Shaping a minibinder against ribosomal protein uL6

A glutamate on a helix of the large ribosomal subunit protein uL6 marks this site, hydrogen bonding to the backbone of a turn in a 63-residue minibinder. Every structure and binding effect described here is computed rather than measured.

The target sequence is: MSRIGLKPVTVPKGVTVAVKNNLLTVKGSKGELNQDFLPEVSFDIKDGEVVVSRKDDSKRAKSMHGLYRKLLENMVTGVTNGFSKALIINGVGYRAEVKGKSILFSLGYSTSIEYMMPEGITAVVEGNKVTVSGISKEKVGLVASEIRGLRPPEPYKGKGIKYETEHIRRKVGKSGVK

The starting binder is: DGNVESIIFIKEGGEREVIIKLKDGKLRIYMSDELFEMFLEIAYRAKTPYEAVKEFFEELARQ

In silico complex, binder last:
């Protein structure tokens, strides 16, 4: 026995939500996203909103219900406004430069590193700040994490690439530990 | 964590190029013969592509 969720997801004008063959499709001004879903959830598409329902009250169905409701919200936001994540590069001589669909990084290694962005992701570099953007919140987050991984912040001077919102705890070596 | 899918070593003429396929993006690195051979050696002994890339970057950081 399925149970209809109490809080619908608002669908703004210009956004289309469709379901076919267990594929959720969300189209908006910035593009289109697709998401496979499992039979524990269903989508009731109305004018201006979508209600996410679950098959039953099992723990699995409740977990899937919450997951897919959040995914739908993110898909609607993504195709409407987009998502972005900002990274800060700290270190003398460290820099980034956008070259088409790539970012060229100088990070104190003996060689430069070119990061080739996946489809649907763009980047802007302003000083030491790299902002990656796209319609998929998941993809933006994963791309940002891949970039941070090129040189994570080191604990003494904080050199490296960090998320703009990240706080880096720095060591102060009383025993001479670097 | 295990986000490295493959490593492609390209030796063409005087060029030494390594392409590292990640879960989402790719890395392209042009390097010297010395670094290229070092990376090849690391890749041969590493258990996974991720461990090979991690060790290579650790060596780069020491230089």
């Amino acid at each position: 026995m399925s149970r209809i969720g109490l809080k619908p997801v608002t669908v703004p004008k210009g956004v289309t939500v469709a379901v076919k063959n267990n594929l959720l499709t969300v189209k908006g001004s910035k593009g289109e996203l697709n998401q496979d879903f499992l039979p524990e959830v269903s989508f009731d598409i109305k004018d201006g909103e979508v209600v996410v329902s679950r098959k039953d009250d099992s723990k699995r169905a409740k977990s899937m219900h919450g997951l897919y409701r959040k995914l739908l919200e993110n898909m609607v936001t993504g195709v409407t406004n987009g998502f972005s994540k900002a990274l800060i590069i700290n270190g003398v001589g460290y820099r980034a430069e956008v070259k088409g669909k790539s970012i060229l990084f100088s990070l104190g290694y003996s060689t430069s590193i070119e990061y080739m962005m996946p489809e649907g992701i763009t980047a802007v570099v302003e000083g030491n700040k790299v902002t990656v953007s796209g319609i998929s919140k998941e993809k933006v987050g994963l791309v940002a994490s891949e970039i941070r991984g090129l040189r994570p912040p080191e604990p003494y001077k904080g050199k490296g690439i960090k998320y703009e919102t990240e706080h880096i705890r720095r060591k102060v070596g009383k025993s001479g530990v670097k | 964590d295990g986000n490295v899918e493959s490593i492609i070593f390209i030796k063409e003429g005087g060029e030494r190029e390594v392409i590292i396929k990640l879960k989402d993006g790719k890395l392209r690195i042009y390097m010297s013969d010395e670094l290229f051979e070092m990376f090849l050696e690391i890749a041969y002994r590493a258990k996974t592509p991720y461990e090979a890339v991690k060790e290579f970057f650790e060596e780069l950081a020491r230089q």

That glutamate is target E146, and it meets binder K23, D24 and G25. The binder's third strand then runs beside target residues T111 to M116, while its second helix rests against target Y109. Each design applies one or more swaps to the best design so far, initially the starting binder. Swaps always name binder residues.

The first design makes the swap L27D. Binder L27, in the third strand, lies against target I113, Y115 and L150. Should this swap be made, recognition of the target is predicted to deteriorate sharply. No reliable bound arrangement emerges, probably because a carboxylate gives up water and gains little in return among these largely nonpolar side chains.

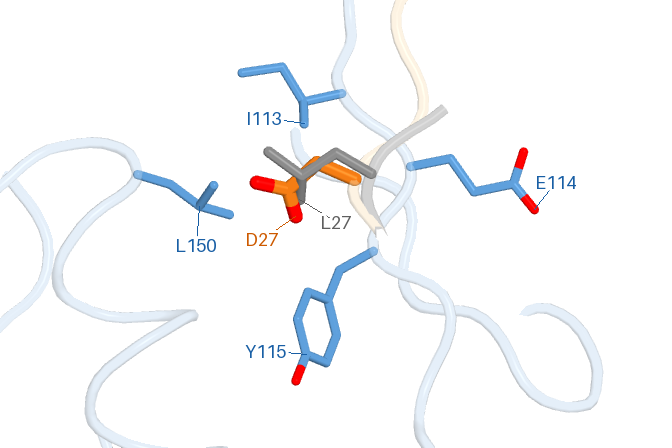
L27D laid onto the earlier pose, with the old side chain gray, the new one orange and target I113, E114, Y115 and L150 blue. The close-ups each come from a single predicted structure, whose polar contacts are dashed; the text goes by what most predictions agree on, which may be fewer bonds.

Next comes R28E. Binder R28 pairs backbone to backbone with target E114, forms a salt bridge to it, and leans on both E114 and M116. Following R28E, the target is expected to be bound far worse than by the best design so far. The binder cannot be placed with confidence. Reversing the charge likely turns attraction to E114 into repulsion.

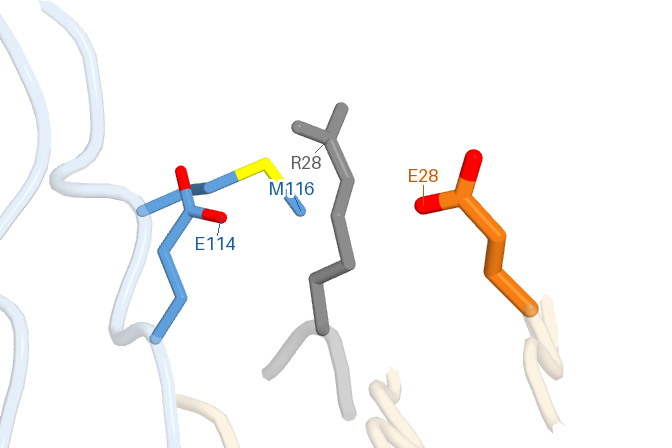
R28E laid onto the earlier pose, beside target E114 and M116.

Another design combines K26Y and I29V, both in the third strand. K26 touches target M116 and shares a backbone hydrogen bond with it, while I29 contacts target T111 and I113. This variant is predicted to leave the binder less able to bind. Both new residues keep those contacts, but binder R28 stops packing against target E114. Either swap could be responsible.

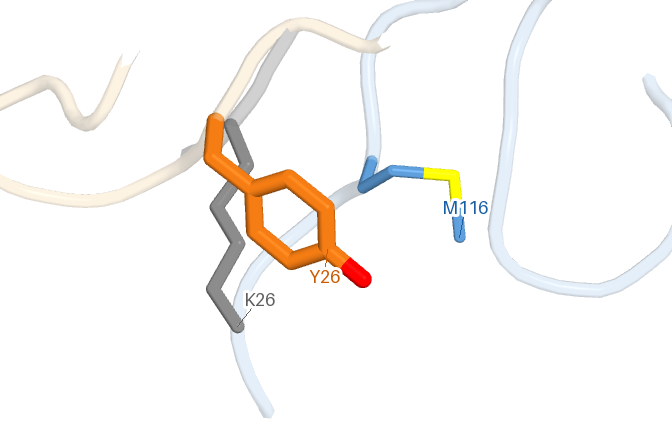
K26Y beside target M116.

R28N puts a short, neutral amide in place of the arginine that reaches target E114 and M116. The predicted outcome is a large loss of affinity. The binder sits differently, and N28 finds no lasting partner. Since no negative charge is introduced, the arginine's own charge and reach appear to help hold this binder in place.

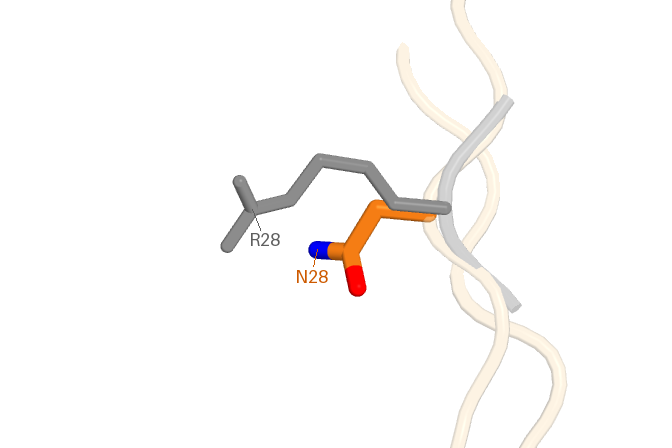
R28N, with the earlier binder laid onto the new pose.

The swaps I29T and Y30F come together. I29 rests on target T111 and I113, and its strand neighbor Y30 has a backbone hydrogen bond to T111. The expected effect on affinity is strongly detrimental. No convincing complex forms in the model. Threonine may be too polar for its surroundings, or the tyrosine hydroxyl may matter, but the pair cannot distinguish these explanations.

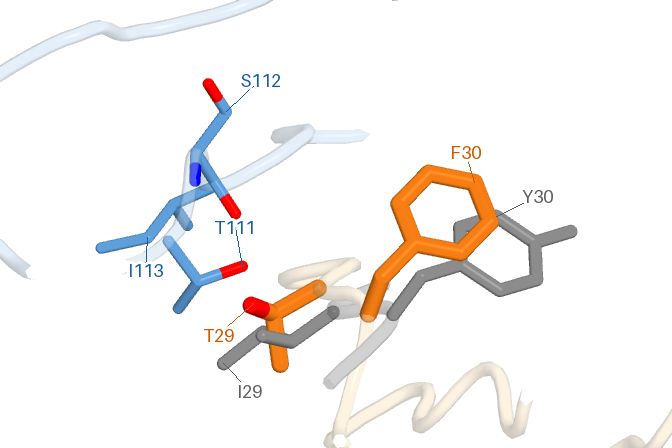
I29T and Y30F laid onto the earlier pose, near target T111, S112 and I113.

Now consider G13D with L27I. G13 sits in a loop without steady target contact, whereas L27 meets target I113, Y115 and L150. According to the structural model, the pair increases binding. D13 makes no steady contact either, and I27 packs only against L150, so the contacts do not explain the gain. Isoleucine's preference for strands may help, though neither swap is tested alone. Both are carried forward in the new best design so far.

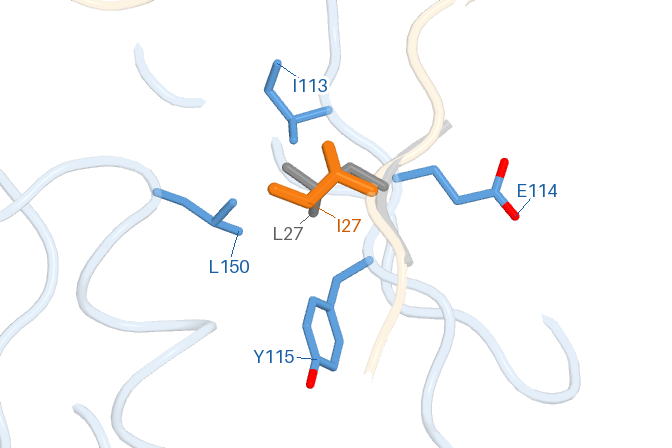
L27I among target I113, E114, Y115 and L150.

On this background, K26F replaces the lysine that lies along target M116 and pairs with its backbone. Should this swap be made, modelled recognition of the target deteriorates greatly. F26 keeps both interactions, and binder D24 gains contact with target P118 while its charge no longer sits near target E146. However, binder K23 loses its backbone hydrogen bond to E146, and binder R28 comes away from M116. The ring seems to disturb its neighbors even while its own contacts survive.

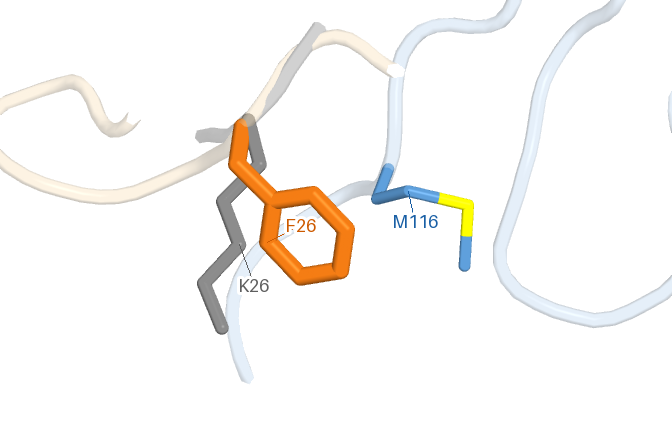
K26F beside target M116.

The next design pairs L22F with F57Y. L22, in the second strand, touches target E146, and F57, in the second helix, lies against target Y109 and I113. Following these swaps, the target is predicted to be bound much worse than by the best design so far. The binder's placement becomes uncertain. Extra bulk at 22 or a poorly accommodated hydroxyl at 57 could be the cause.

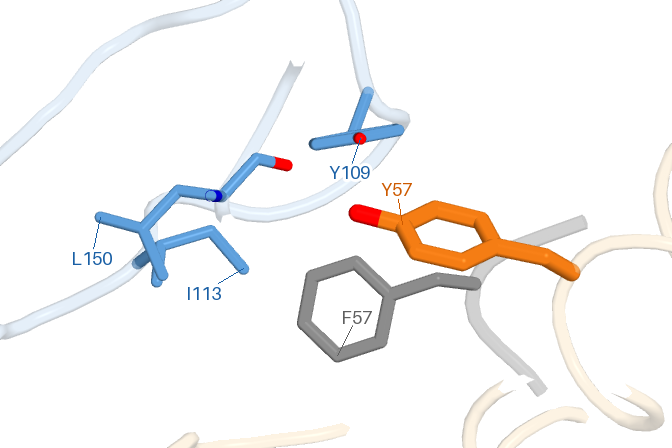
F57Y laid onto the earlier pose, near target Y109, I113 and L150.

F57W, made alone, enlarges the ring that meets target Y109 and I113. This variant is expected to leave the binder far less able to bind. The pose shifts, W57 has no stable contact with the target, and binder K23 loses its backbone hydrogen bond to target E146. The indole is probably too large for the space that phenylalanine fills.

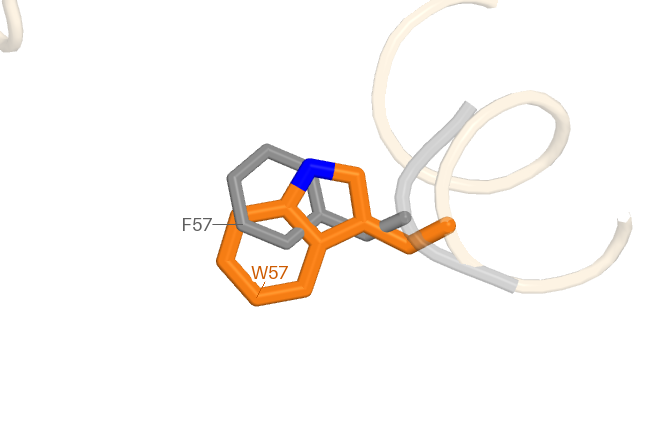
F57W, with the earlier binder laid onto the new pose.

F57V instead offers target Y109 and I113 a small, branched side chain in place of the ring. The predicted outcome is a large drop in affinity. V57 still reaches Y109 but not I113, and binder I29 loses I113 as well. Together with the tryptophan result, this suggests that position 57 needs a particular size and shape as well as hydrophobicity.

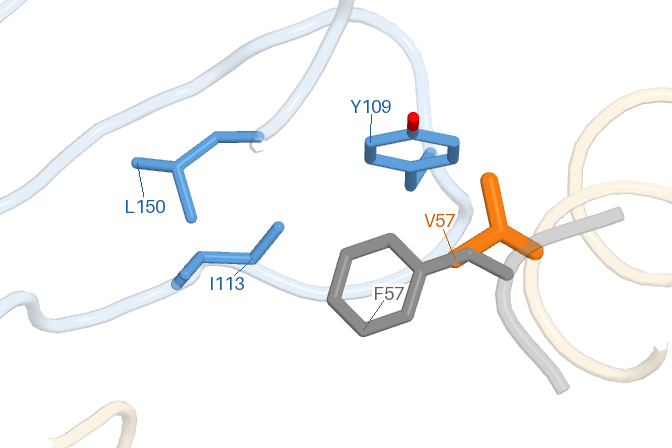
F57V near target Y109, I113 and L150.

L22Y and I29V follow, changing the leucine beside target E146 and the isoleucine on target T111 and I113. The computed effect on affinity is severely detrimental. The model offers no trustworthy pose. Both designs with a large aromatic ring at 22 end this way, which hints at crowding, but each carries a second swap that may contribute.

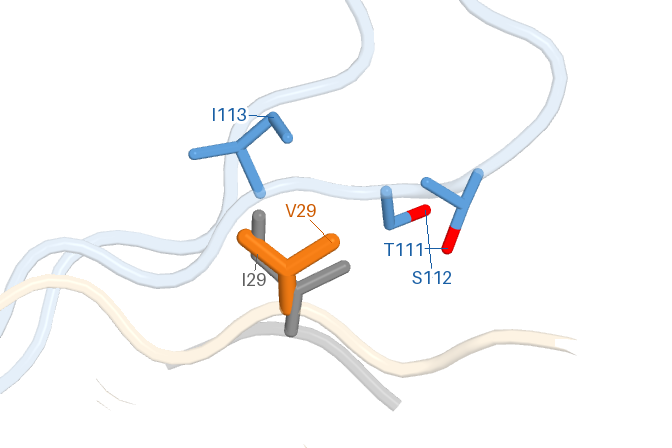
I29V laid onto the earlier pose, near target T111, S112 and I113.

D24E lengthens an acidic side chain in the binder's turn by one methylene. D24 touches target L142 and makes a backbone hydrogen bond to target E146, with the two negative charges close together. According to the structural model, D24E increases binding. E24 keeps the hydrogen bond and the L142 contact, and also packs against target K139 and V143. The added length plausibly covers more of the helix while moving the charge away from E146. This becomes the best design so far, with G13D and L27I retained.

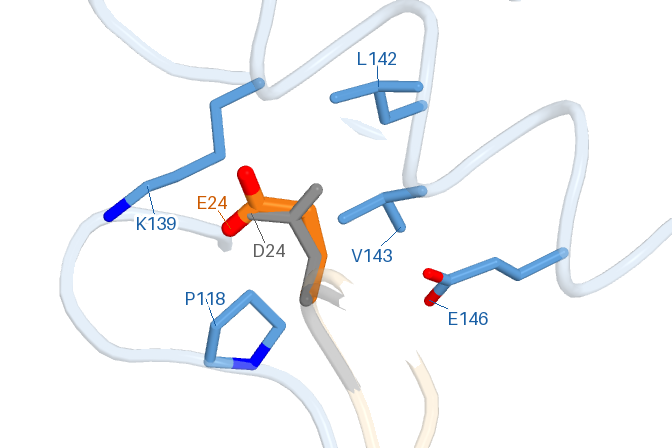
D24E among target P118, K139, L142, V143 and E146.

The next design joins L22H to K26R, altering the residues that contact target E146 and M116, respectively. Should both swaps be made, recognition is predicted to deteriorate. H22 still touches E146, and R26 keeps both the packing and the backbone pairing with M116. The contacts do not account for the decline, and neither swap can be singled out.

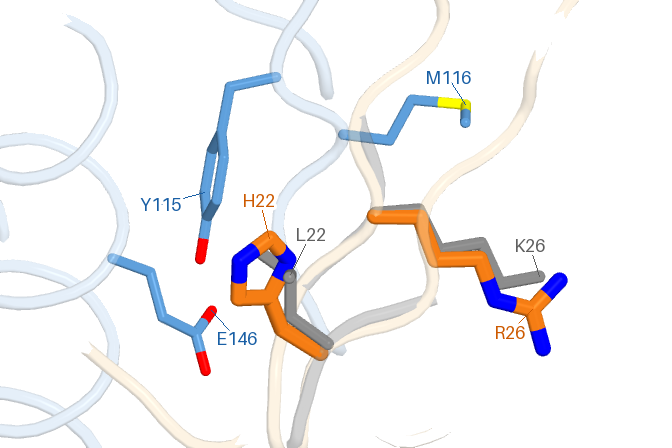
K26R and L22H near target Y115, M116 and E146.

Q63T changes the binder's C-terminal residue, which only grazes target S110. Following Q63T, the target is expected to be bound about as well as by the best design so far. T63 also just brushes S110, and binder A61 gains contact with target Y109. The chain end is probably too peripheral to matter much, and the swap is not kept.

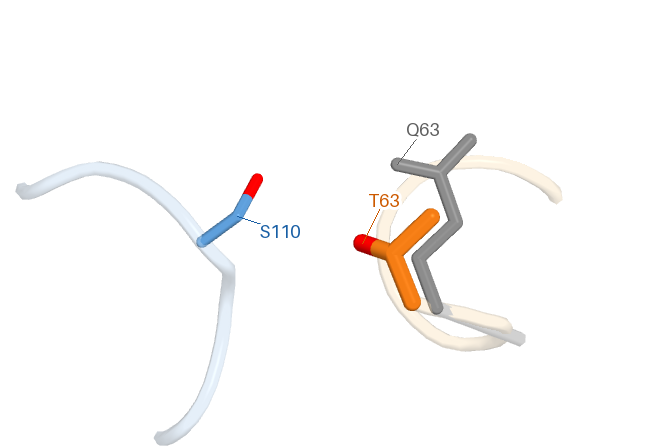
Q63T beside target S110.

E24V removes the charge from the residue lying against target K139, L142 and V143. This variant is predicted to leave the binder about as able to bind as before. V24 keeps L142, V143 and the backbone hydrogen bond to target E146, and trades K139 for target P118. A negative charge thus seems unnecessary here: glutamate and valine both reach V143, and neither puts a like charge close to E146. E24 stays.

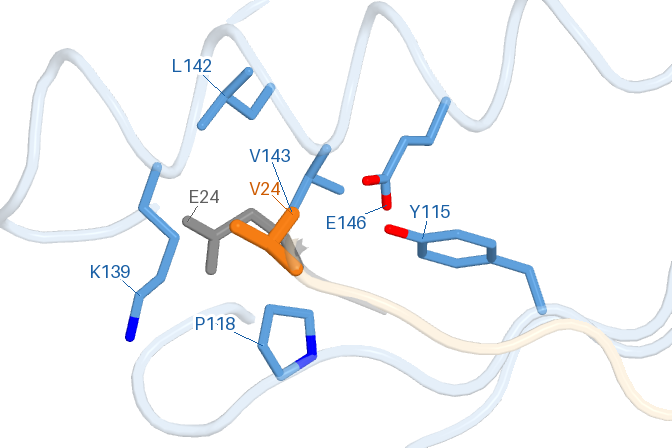
E24V among target Y115, P118, K139, L142, V143 and E146.

Another design combines E24W with R28N. E24 rests on target K139, L142 and V143, while R28 forms the salt bridge to target E114 and touches M116. The predicted outcome is a loss of affinity. W24 packs against K139, L142 and E146 and keeps its backbone hydrogen bond, but misses V143, and binder K23 loses contact with L142. N28 keeps the backbone pairing and packing with E114 and adds a hydrogen bond to it, but lacks the salt bridge and M116. Those losses may explain the decline, though the swaps cannot be separated. Asparagine stays at the interface here, unlike in the starting binder, so its effect appears to depend on context.

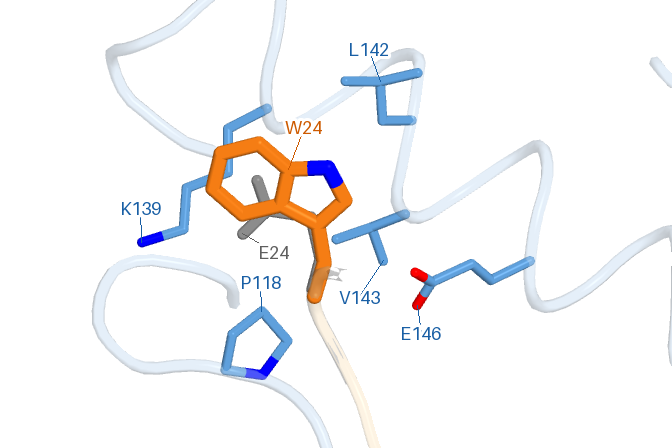
E24W among target P118, K139, L142, V143 and E146.

The best design overall carries G13D, L27I and D24E. It is predicted to bind far better than the starting binder, and its interface is modelled with confidence.

Its sequence is: DGNVESIIFIKEDGEREVIIKLKEGKIRIYMSDELFEMFLEIAYRAKTPYEAVKEFFEELARQ

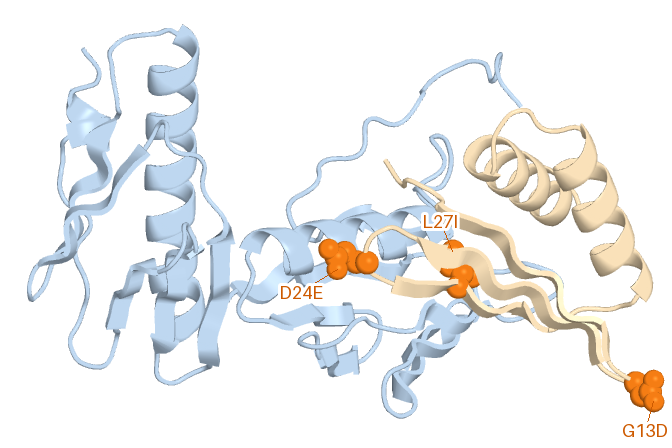
The final complex, with the target pale blue, the binder pale orange and the side chains changed by G13D, L27I and D24E as orange spheres.

The predictions favor a binder strand that pairs with the backbone of target E114 and M116. Along that strand they prefer lysine at 26, a nonpolar residue such as isoleucine at 27 against target L150, and arginine at 28 for the salt bridge to E114. Isoleucine at 29 covers target T111 and I113, and leucine at 22 meets target E146, although alternatives at these positions appear only in paired swaps.

Around the strand, the predictions favor a turn that offers its backbone to E146, with glutamate or valine at binder position 24 reaching target L142 and V143. They also favor phenylalanine at 57 against target Y109 and I113, with binder L60 alongside on Y109. They argue against aspartate at 24 or 27, phenylalanine at 26, removing or reversing the charge at 28, and a much larger or smaller side chain at 57.